# Designing an antibody against a HicA family toxin

The target is a HicA family toxin from a type II toxin-antitoxin system of Hyellaceae. The binder is an antibody Fv.

Target sequence: MKNRILKSRLSKAGFIRLPRRGKGSHSIWRHPRYLISIIHSGKNNSDAKSYQLKKIQLLLNQINHHD

Starting design: VH: QVQLQQSGAELVRPGTSVKVSCKASGYISPLATIQWIKQRPGQGLEWIGVIALASGDTDYNANFKGKATLTADKSSSIVYMQLSSLTSDDSAVYFCARHKYGSDEYLAYWGQGTTLTVSS VL: DVVMTQTPLSLPVSLGDQASISCSSSQSVVNYYGTTRLHWYLQKPGQSPKLLIYKVSNRYSGVPDRFSGSGSGTYFTLKISRVEAEDLGVYFCSQDLHVSITFGGGTKLEIK

Predicted complex (target, then binder):
């Protein structure tokens, strides 16, 4: 999965990218209603690492299965 | 079923501090946050801040930095709001509120409100 | 912060009339994916606010279908097709896209 697509899924779930605070391929994402922050490394056109994908998928599942 | 039960009305003097509570019952998500909202008599709603129950992480409306302090007791699912250096402008009803979580989230759960009266 | 502006401030109606309330935001409340986080609440006298409509047009559980929401971008509308006495109170629009939740100033629905 391309990092661009993974970042789009974060946005769909409500995460907002914070202003530029890292080196080129790093981005900081915050969910304003859960107060969760994620640091994600990887350029938009490269594939996400499997550990990154698994971590984010587990978090999104937790958000979707509440209440 | 999620319910938010707030502490009772407070009558206090200017210059003092007060600490009010909000107890969450029902399912407690590890991701749960509690919002605090102020409503002065006959006025609209003003967001104070938010606290994450598990971590104690907070975020505040700039207008309430130094005025409001949010803390949490994770083991009892109680959050507290302390208001300091009280003036008549702090006289209001204070609500705690919580998002309903799931595939979507929206601010559906509200406490009954705590009335604060600051009187000399 | 996102400023939410409601009109009118007071809305007197007769029972059975249609009511329409407008809400505008000082900036977009739409996220990158296209999700609009604009909500409507009713606060009846002496009560906490109650959620009516979430994400522009979705009725919360138990909300009658005479309530409908619409809009896009920065302009939104709540309509009540046939006002009933139980609809009395103050209506607020709100955004929670950002950490700082903001509310419109309220519209008082008054029944003549």
């Amino acid at each position: 999965m391309k990092n661009r697509i993974l970042k789009s899924r974060l946005s769909k779930a409500g995460f907002i990218r914070l202003p530029r605070r890292g080196k080129g391929s790093h981005s900081i994402w915050r969910h304003p209603r859960y107060l969760i922050s994620i640091i994600h490394s990887g350029k938009n056109n490269s594939d996400a690492k499997s550990y990154q994908l698994k971590k984010i998928q587990l978090l999104l599942n937790q958000i979707n299965h509440h209440d | 079923q999620v319910q938010l039960q707030q502490s009772g009305a407070e009558l206090v003097r200017p210059g003092t501090s007060v600490k009010v509570s909000c107890k969450a019952s029902g399912y407690i998500s590890p991701l749960a946050t509690i919002q605090w909202i102020k409503q002065r008599p006959g006025q609209g709603l003003e967001w104070i801040g938010v606290i994450a129950l598990a971590s104690g992480d907070t975020d505040y409306n700039a207008n309430f930095k130094g005025k409001a302090t949010l803390t949490a007791d994770k083991s009892s699912s109680i959050v507290y709001m302390q208001l300091s250096s009280l003036t008549s402008d702090d006289s209001a009803v204070y609500f705690c509120a919580r998002h309903k979580y799931g595939s979507d989230e929206y601010l559906a759960y509200w406490g009954q409100g705590t009335t604060l009266t600051v009187s000399s | 912060d996102v400023v939410m502006t409601q009109t009118p401030l007071s809305l007197p109606v007769s029972l059975g009339d249609q009511a329409s309330i407008s809400c505008s935001s000082s900036q977009s409340v739409v996220n990158y994916y296209g999700t609009t986080r604009l909500h409507w609440y009713l606060q009846k006298p002496g009560q906490s606010p109650k959620l009516l409509i979430y994400k522009v047009s979705n009725r919360y559980s138990g909300v009658p279908d005479r309530f409908s929401g619409s809009g896009s971008g920065t302009y939104f509308t709540l309509k009540i097709s046939r006002v009933e006495a139980e609809d009395l109170g103050v209506y607020f629009c709100s955004q929670d896209l950002h950490v700082s939740i903001t509310f419109g100033g309220g519209t008082k629905l008054e029944i003549k």

The site spans a strand-and-loop segment from R30 to S37, a helix carrying L59, Q62 and I63, and the tail from H65 to D67, with S11, K12 and I16 alongside. Binder residues are marked VH or VL, and unmarked residues are the target's. Numbering is sequential along each chain.

All structures and binding effects here are computed, and none is measured. Each candidate is built from, and compared with, the reference: the best design so far.

## 1. VH I28S, D57R, Y101F; VL V99T

VH I28 has no steady contact, VH D57 grazes L35, VH Y101 packs against Y34, H66 and D67, and VL V99 against P32.

The modelled interface improves, and this candidate becomes the reference. VH R57 packs on L35 despite the nearby positive R30, VH F101 keeps Y34 and D67, and VL T99 hydrogen-bonds to the P32 backbone. Threonine may suit that spot by offering a hydroxyl at valine's size, though no replacement is isolated.

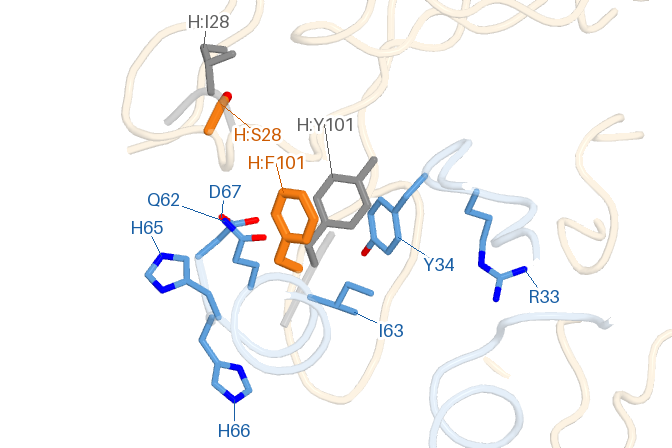
VH Y101F and I28S near Y34, H66 and D67, with old side chains gray, new ones orange and target residues blue. Each close-up shows one of several predicted models, with close polar atoms joined by dashes; the text goes by what most predictions agree on, which may be fewer bonds.

## 2. VH T33I; VL R37Y, L97F

VH T33 and VL L97 hydrogen-bond to R33, while VL R37 packs against it.

This candidate is far less likely to bind, by the model, and has no reliable placement. Isoleucine lacks the hydroxyl that can bond to the R33 backbone, one possible cause.

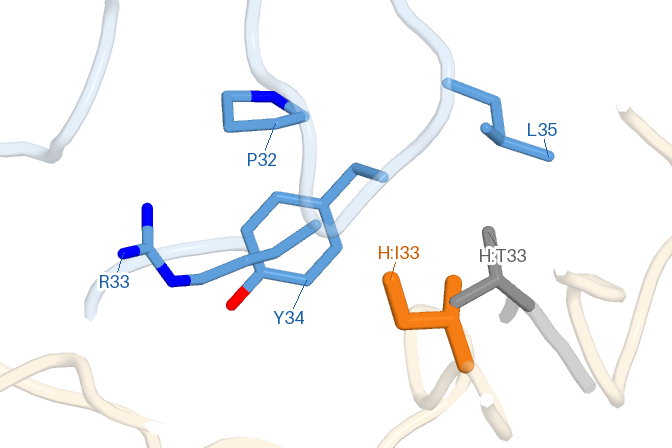
VH T33I beside R33 and Y34.

## 3. VH Y27E, R57Q, S103Q

VH R57 lies against L35, while VH Y27 and VH S103 only brush the tail region.

Computed binding goes down. VH Q57 scarcely reaches L35, and the other new residues make no steady contact. Arginine's long aliphatic stem may be worth its awkward charge.

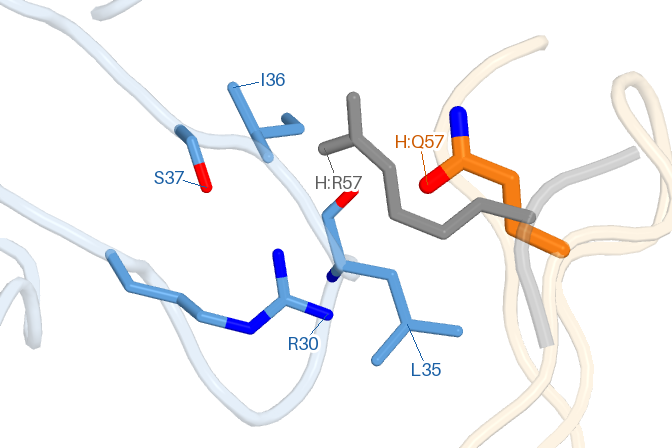
VH R57Q near R30, L35 and S37.

## 4. VH A32I, H99Y; VL S100T

Of these, only VH H99, in CDR-H3, steadily touches the target, at R33.

The modelled interaction gets stronger, making this the new reference. VH Y99 covers both R33 and Y34, plausibly thanks to its larger ring. VH I32 and VL T100 stay out of contact, but VH S28 gains hydrogen bonds to H65 and D67, so CDR-H1 may also sit better.

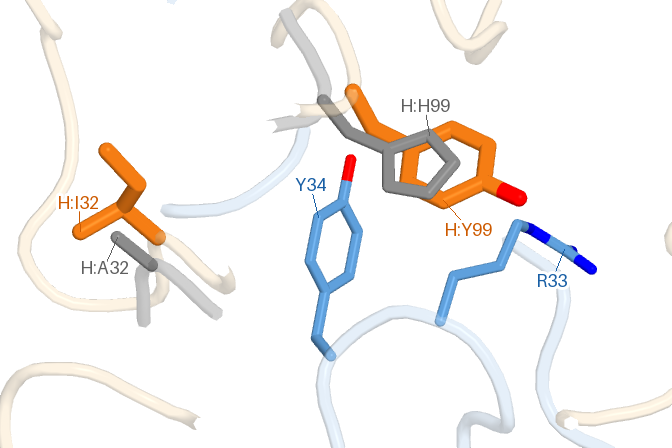
VH H99Y and A32I with R33 and Y34.

## 5. VH P30N, T33N, G102I, S103I

VH T33 bonds to R33, and VH G102 pairs backbone to backbone with I63. VH P30 and VH S103 make only glancing contact.

The modelled interface deteriorates sharply, leaving no dependable pose. Branched isoleucine may obstruct the close approach glycine allows, but VH T33 is lost too.

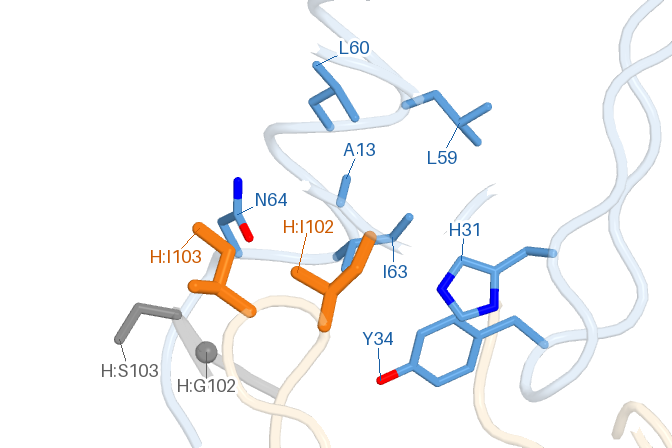
VH G102I and S103I near I63 and N64, overlaid on the reference pose.

## 6. VH L31F, T33Q, R57L, E105W

VH L31 nestles among I36, L59, Q62 and I63. VH T33 bonds to R33, VH R57 rests on L35, and VH E105 forms a salt bridge with R33.

The candidate is predicted to bind much worse. VH F31 and VH Q33 touch only Y34, VH L57 grazes L35, and VH W105 turns to A13 and G14. Losing both the salt bridge and the hydrophobic fit is probably costly.

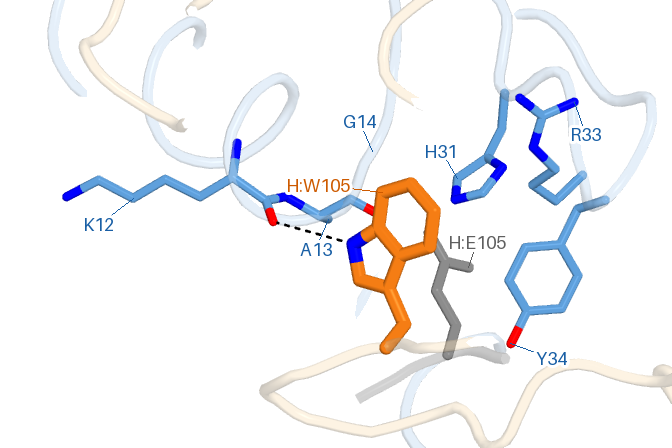
VH E105W among A13, G14, H31 and R33.

## 7. VH T33R, K100E, Y109F; VL L97F

VH T33 holds the R33 backbone and packs on Y34. The others touch the target only lightly.

Computed binding drops steeply, and no trustworthy complex emerges. Arginine may crowd the space beside R33, and VH E100 could repel D67.

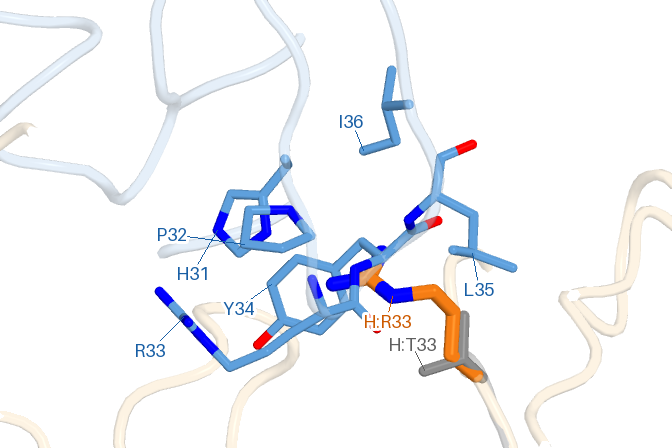
VH T33R near R33 and Y34, overlaid on the reference pose.

## 8. VH S28P, S29Y, E105R; VL R37T

VH S28 and VH S29 hydrogen-bond to H65, D67 and Q62. VH E105 and VL R37 flank R33.

The modelled interaction gets much weaker. None of the new VH residues holds a steady contact, and VL T37 merely brushes R33. Proline cannot donate a backbone hydrogen bond, and reversing a charge removes the salt bridge, so both regions likely suffer.

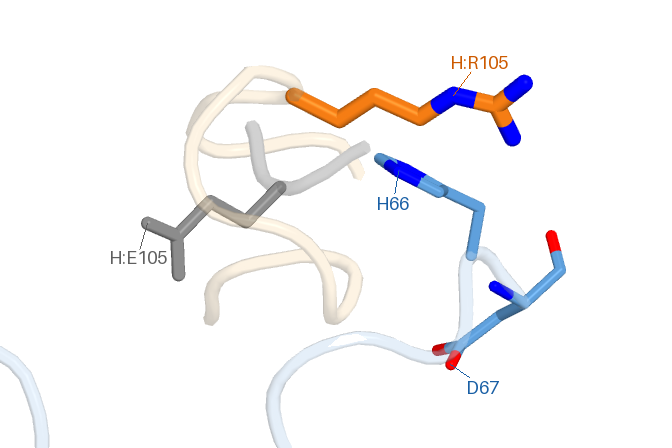
VH E105R with H66 and D67, the reference overlaid on the new pose.

## 9. VH S29T, R57Y; VL Y33I

VH S29 bonds to the Q62 backbone, VH R57 packs on L35, and VL Y33 on S11.

By the model, binding is far less likely. VL I33 packs on S11 and K12, but VH T29 and VH Y57 hardly reach their partners, and VH S28 loses bonds to the tail. Even an added methyl may unsettle CDR-H1.

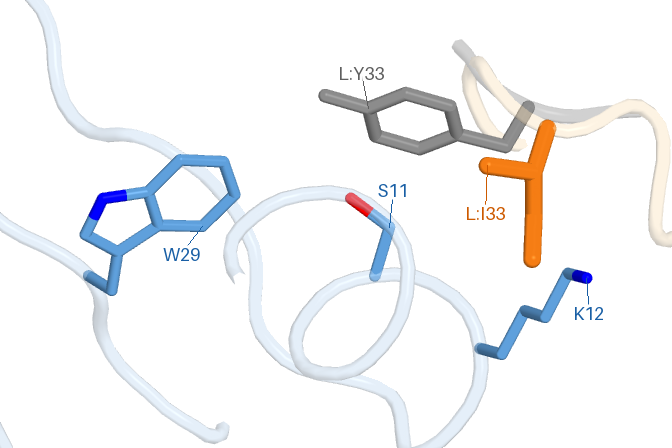
VL Y33I beside S11 and K12.

## 10. VH R98K, G102Y; VL D96G, H98F

VH R98 pairs with D67, VH G102 bonds to I63, VL D96 bonds to R33, and VL H98 skims I16 and P32.

Predicted binding is much worse. VH K98 keeps the salt bridge, both new VL residues bond to R33, and VH Y102 packs widely. However, the backbone pairing with I63 disappears and VH S28 loses some tail contacts, suggesting that extra bulk displaces useful bonds.

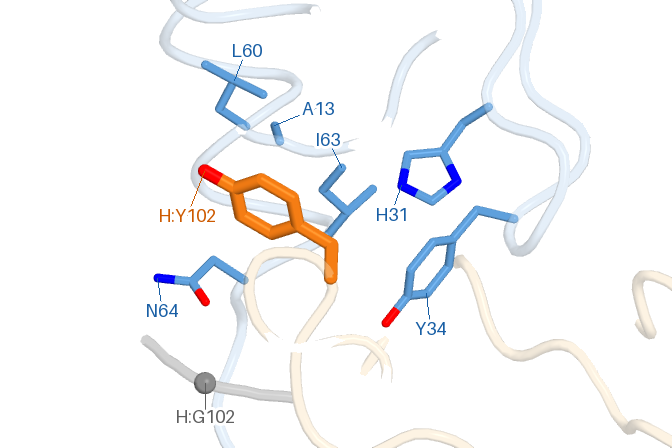
VH G102Y near Y34, L60 and I63, the reference overlaid on the new pose.

## 11. VH S28W, Y99P, F101D

VH S28 grips the tail, VH Y99 covers R33 and Y34, and VH F101 lies against Y34, I63 and D67.

The modelled interface deteriorates greatly, with no convincing placement. Removing the aromatic cover from Y34 and putting an acid near D67 are plausible reasons.

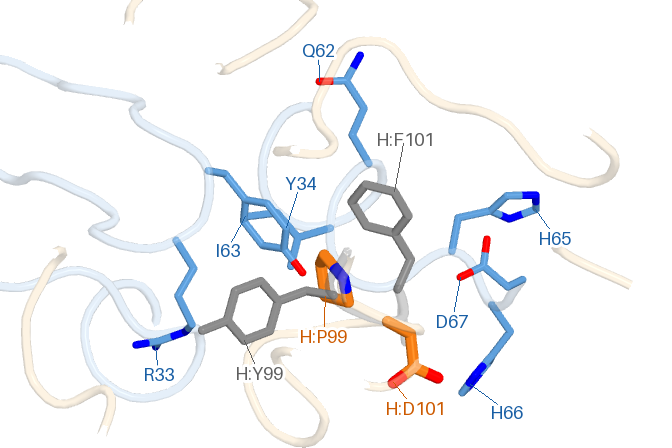
VH F101D and Y99P near R33, Y34 and D67, overlaid on the reference pose.

## 12. VH R98K, Y106V; VL Y32D, H98M

VH R98 forms a salt bridge with D67, and VL H98 brushes I16 and P32. The others have no steady contact.

Computed binding goes up, and these replacements enter the reference. VH K98 preserves the bridge, VL M98 packs on I16, and VH F101 gains a backbone pairing with D67. Flexible, nonpolar methionine suits an isoleucine neighbor, although VH V106 and VL D32 could help indirectly.

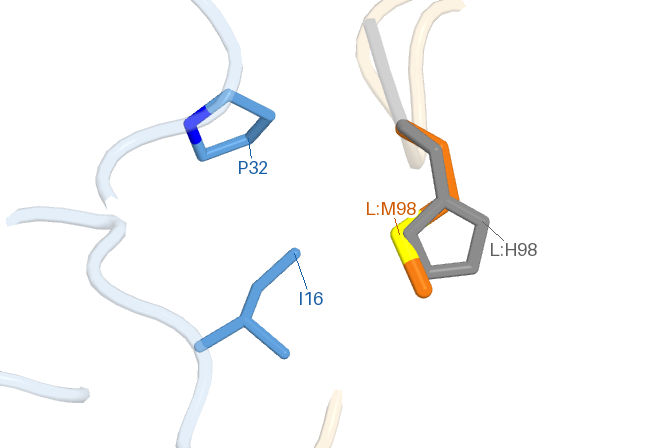
VL H98M beside I16 and P32.

## 13. VH R57Q, E105L; VL Y33P, L97D

VH R57 contacts L35 and S37, and VH E105 engages H31, R33 and Y34. VL Y33 packs on S11 and K12, while VL L97 skims P32 and R33.

The candidate is predicted to bind far worse. VH L105 keeps only Y34, VL P33 only K12, and the others barely make contact. The missing salt bridge to R33 is a likely contributor.

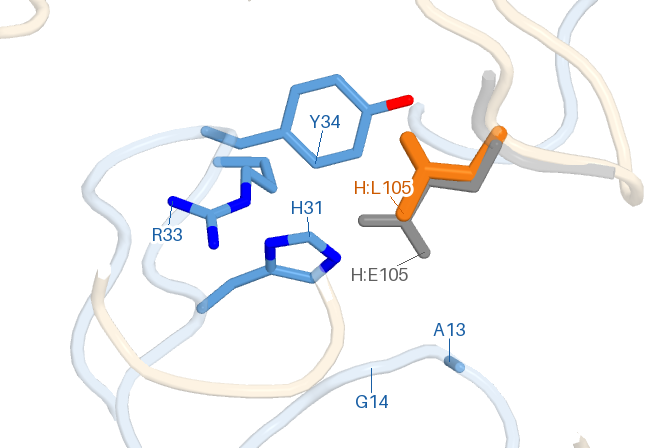
VH E105L near H31, R33 and Y34.

## 14. VH L31V, R57T, G102E; VL Y33W

VH L31 packs on I36 and Q62, VH R57 meets L35 and S37, VH G102 bonds to I63, and VL Y33 covers S11 and K12.

The modelled interaction gets weaker. Packing at these positions largely survives, but VH T57 loses S37, and VH E102 trades I63 for H66. VH F101 also loses its backbone pairing with D67, hinting that CDR-H3 shifts.

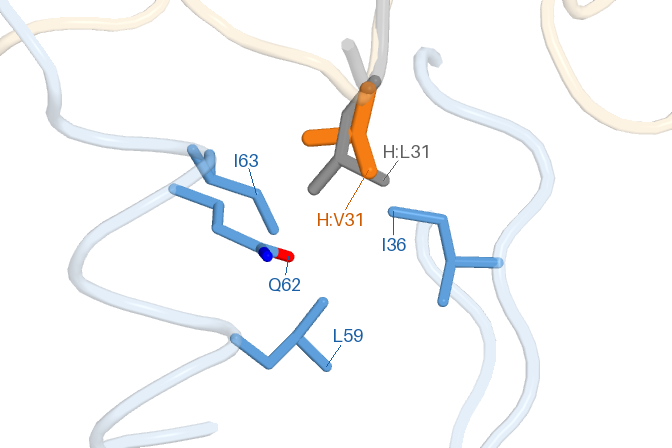
VH L31V among I36, Q62 and I63.

## 15. VH S28K, A52I, D59L; VL R37K

VH S28 bonds to H65 and D67, and VL R37 packs on R33. VH A52 and VH D59 graze L35.

Computed binding falls a long way. VH I52 gains packing on Y34 and L35, but VH K28 keeps only a backbone bond to D67, and VL K37 and VH T33 lose their hold on R33. The added packing apparently cannot compensate.

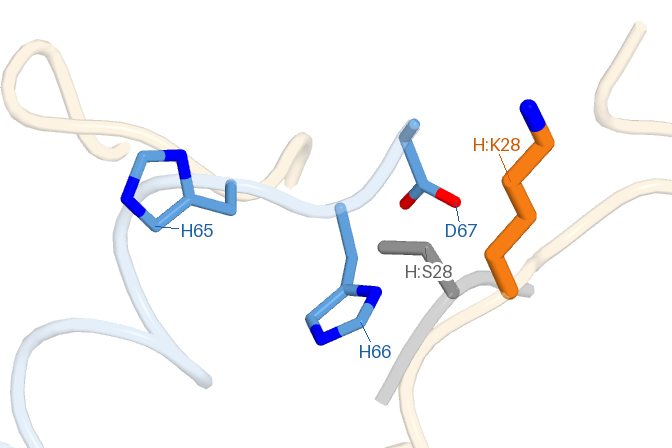
VH S28K beside H65, H66 and D67.

## 16. VH D59Q, F101L, S103L; VL R37L

VH F101 contacts Y34, I63 and D67, and VL R37 lies along R33. The others touch only faintly.

The model rates binding as much less likely. VH Q59 gains a bond to R30, but VH L101 loses I63 and the backbone pairing with D67, and VL L37 barely meets R33. Leucine may be too short at both places.

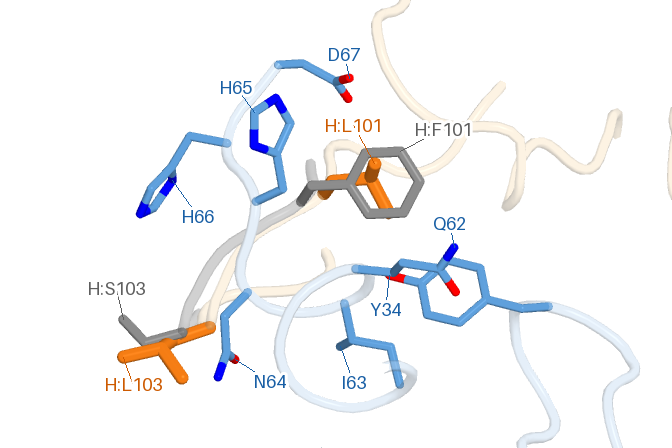
VH F101L and S103L near Y34, I63, N64 and D67.

## 17. VH L31V; VL Y33W, T99R

VH L31 packs on I36 and Q62, VL Y33 on S11 and K12, and VL T99 bonds to the P32 backbone.

The modelled interface deteriorates severely. VH V31 keeps its partners and VL W33 adds S8, yet VL R99 loses the P32 bond and VH S28 loses several tail contacts. Arginine may be too long for this close fit.

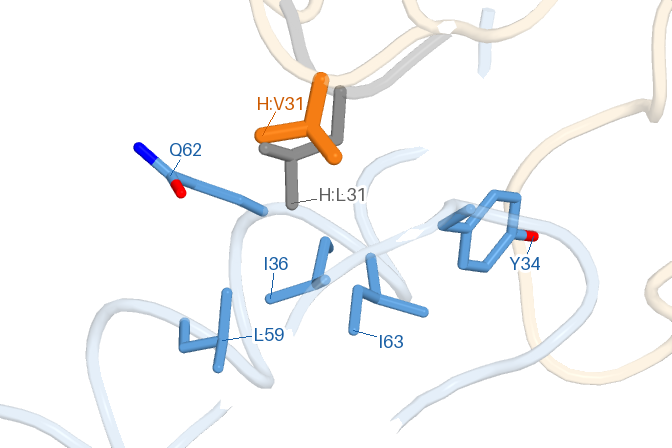
VH L31V near I36 and Q62.

## 18. VH S28R, L31I, Y99P

VH S28 holds H65 and D67, VH L31 meets I36 and Q62, and VH Y99 spans R33 and Y34.

The modelled interaction is far weaker. VH I31 packs more widely, but VH R28 only brushes the tail and VH P99 loses Y34. Close hydrogen bonding to the tail seems to matter more than a positive charge at VH 28.

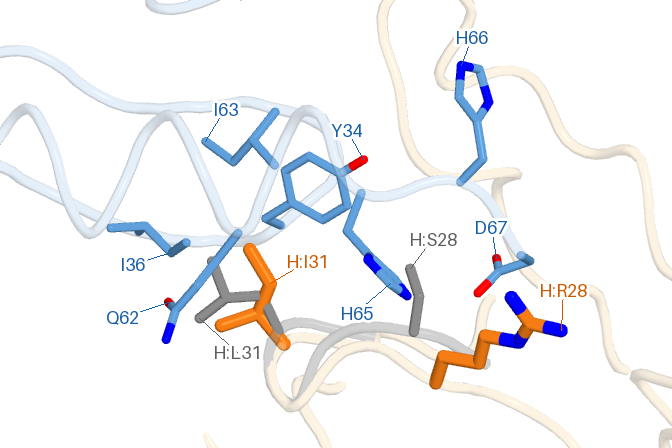
VH L31I and S28R near I36, Q62, H65 and D67.

## What this target wants

The best design is candidate 12, which combines the replacements of candidates 1, 4 and 12. It is predicted to bind far better than the start, with a confidently modelled interface.

Final design: VH: QVQLQQSGAELVRPGTSVKVSCKASGYSSPLITIQWIKQRPGQGLEWIGVIALASGRTDYNANFKGKATLTADKSSSIVYMQLSSLTSDDSAVYFCAKYKFGSDEVLAYWGQGTTLTVSS VL: DVVMTQTPLSLPVSLGDQASISCSSSQSVVNDYGTTRLHWYLQKPGQSPKLLIYKVSNRYSGVPDRFSGSGSGTYFTLKISRVEAEDLGVYFCSQDLMTTITFGGGTKLEIK

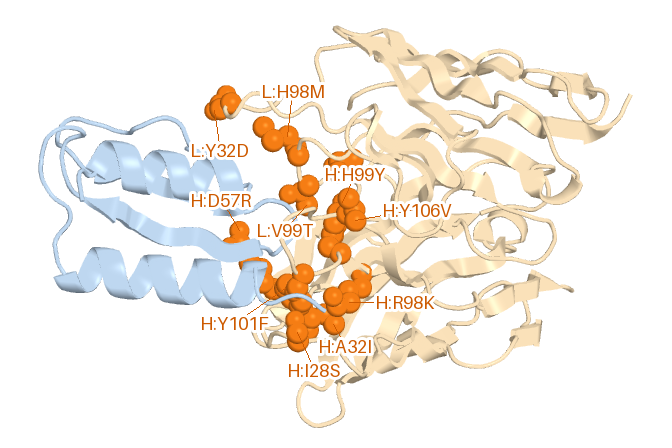
The final complex, with the target pale blue, the binder pale orange and changed side chains as orange spheres.

Because replacements always come in groups, preferences for single positions are inferences. At the tail, the predictions favor small, polar VH S28 and VH S29 for hydrogen bonds, and a positive residue at VH 98 facing D67. Nearby, they favor VH L31 against I36 and glycine at VH 102 against the I63 backbone.

Around R33 and Y34, they favor the hydroxyl of VH T33, the acid of VH E105, aromatic rings at VH 99 and VH 101, and the long side chain of VL R37. VH R57 on L35, VL M98 on I16, VL T99 on P32 and VL Y33 on S11 and K12 complete the rim.

They disfavor bulk at VH 28, VH 33 and VH 102, proline at VH 99, and loss of the salt bridge to R33. Extra packing is rarely predicted to pay when it costs hydrogen bonds to the target's backbone.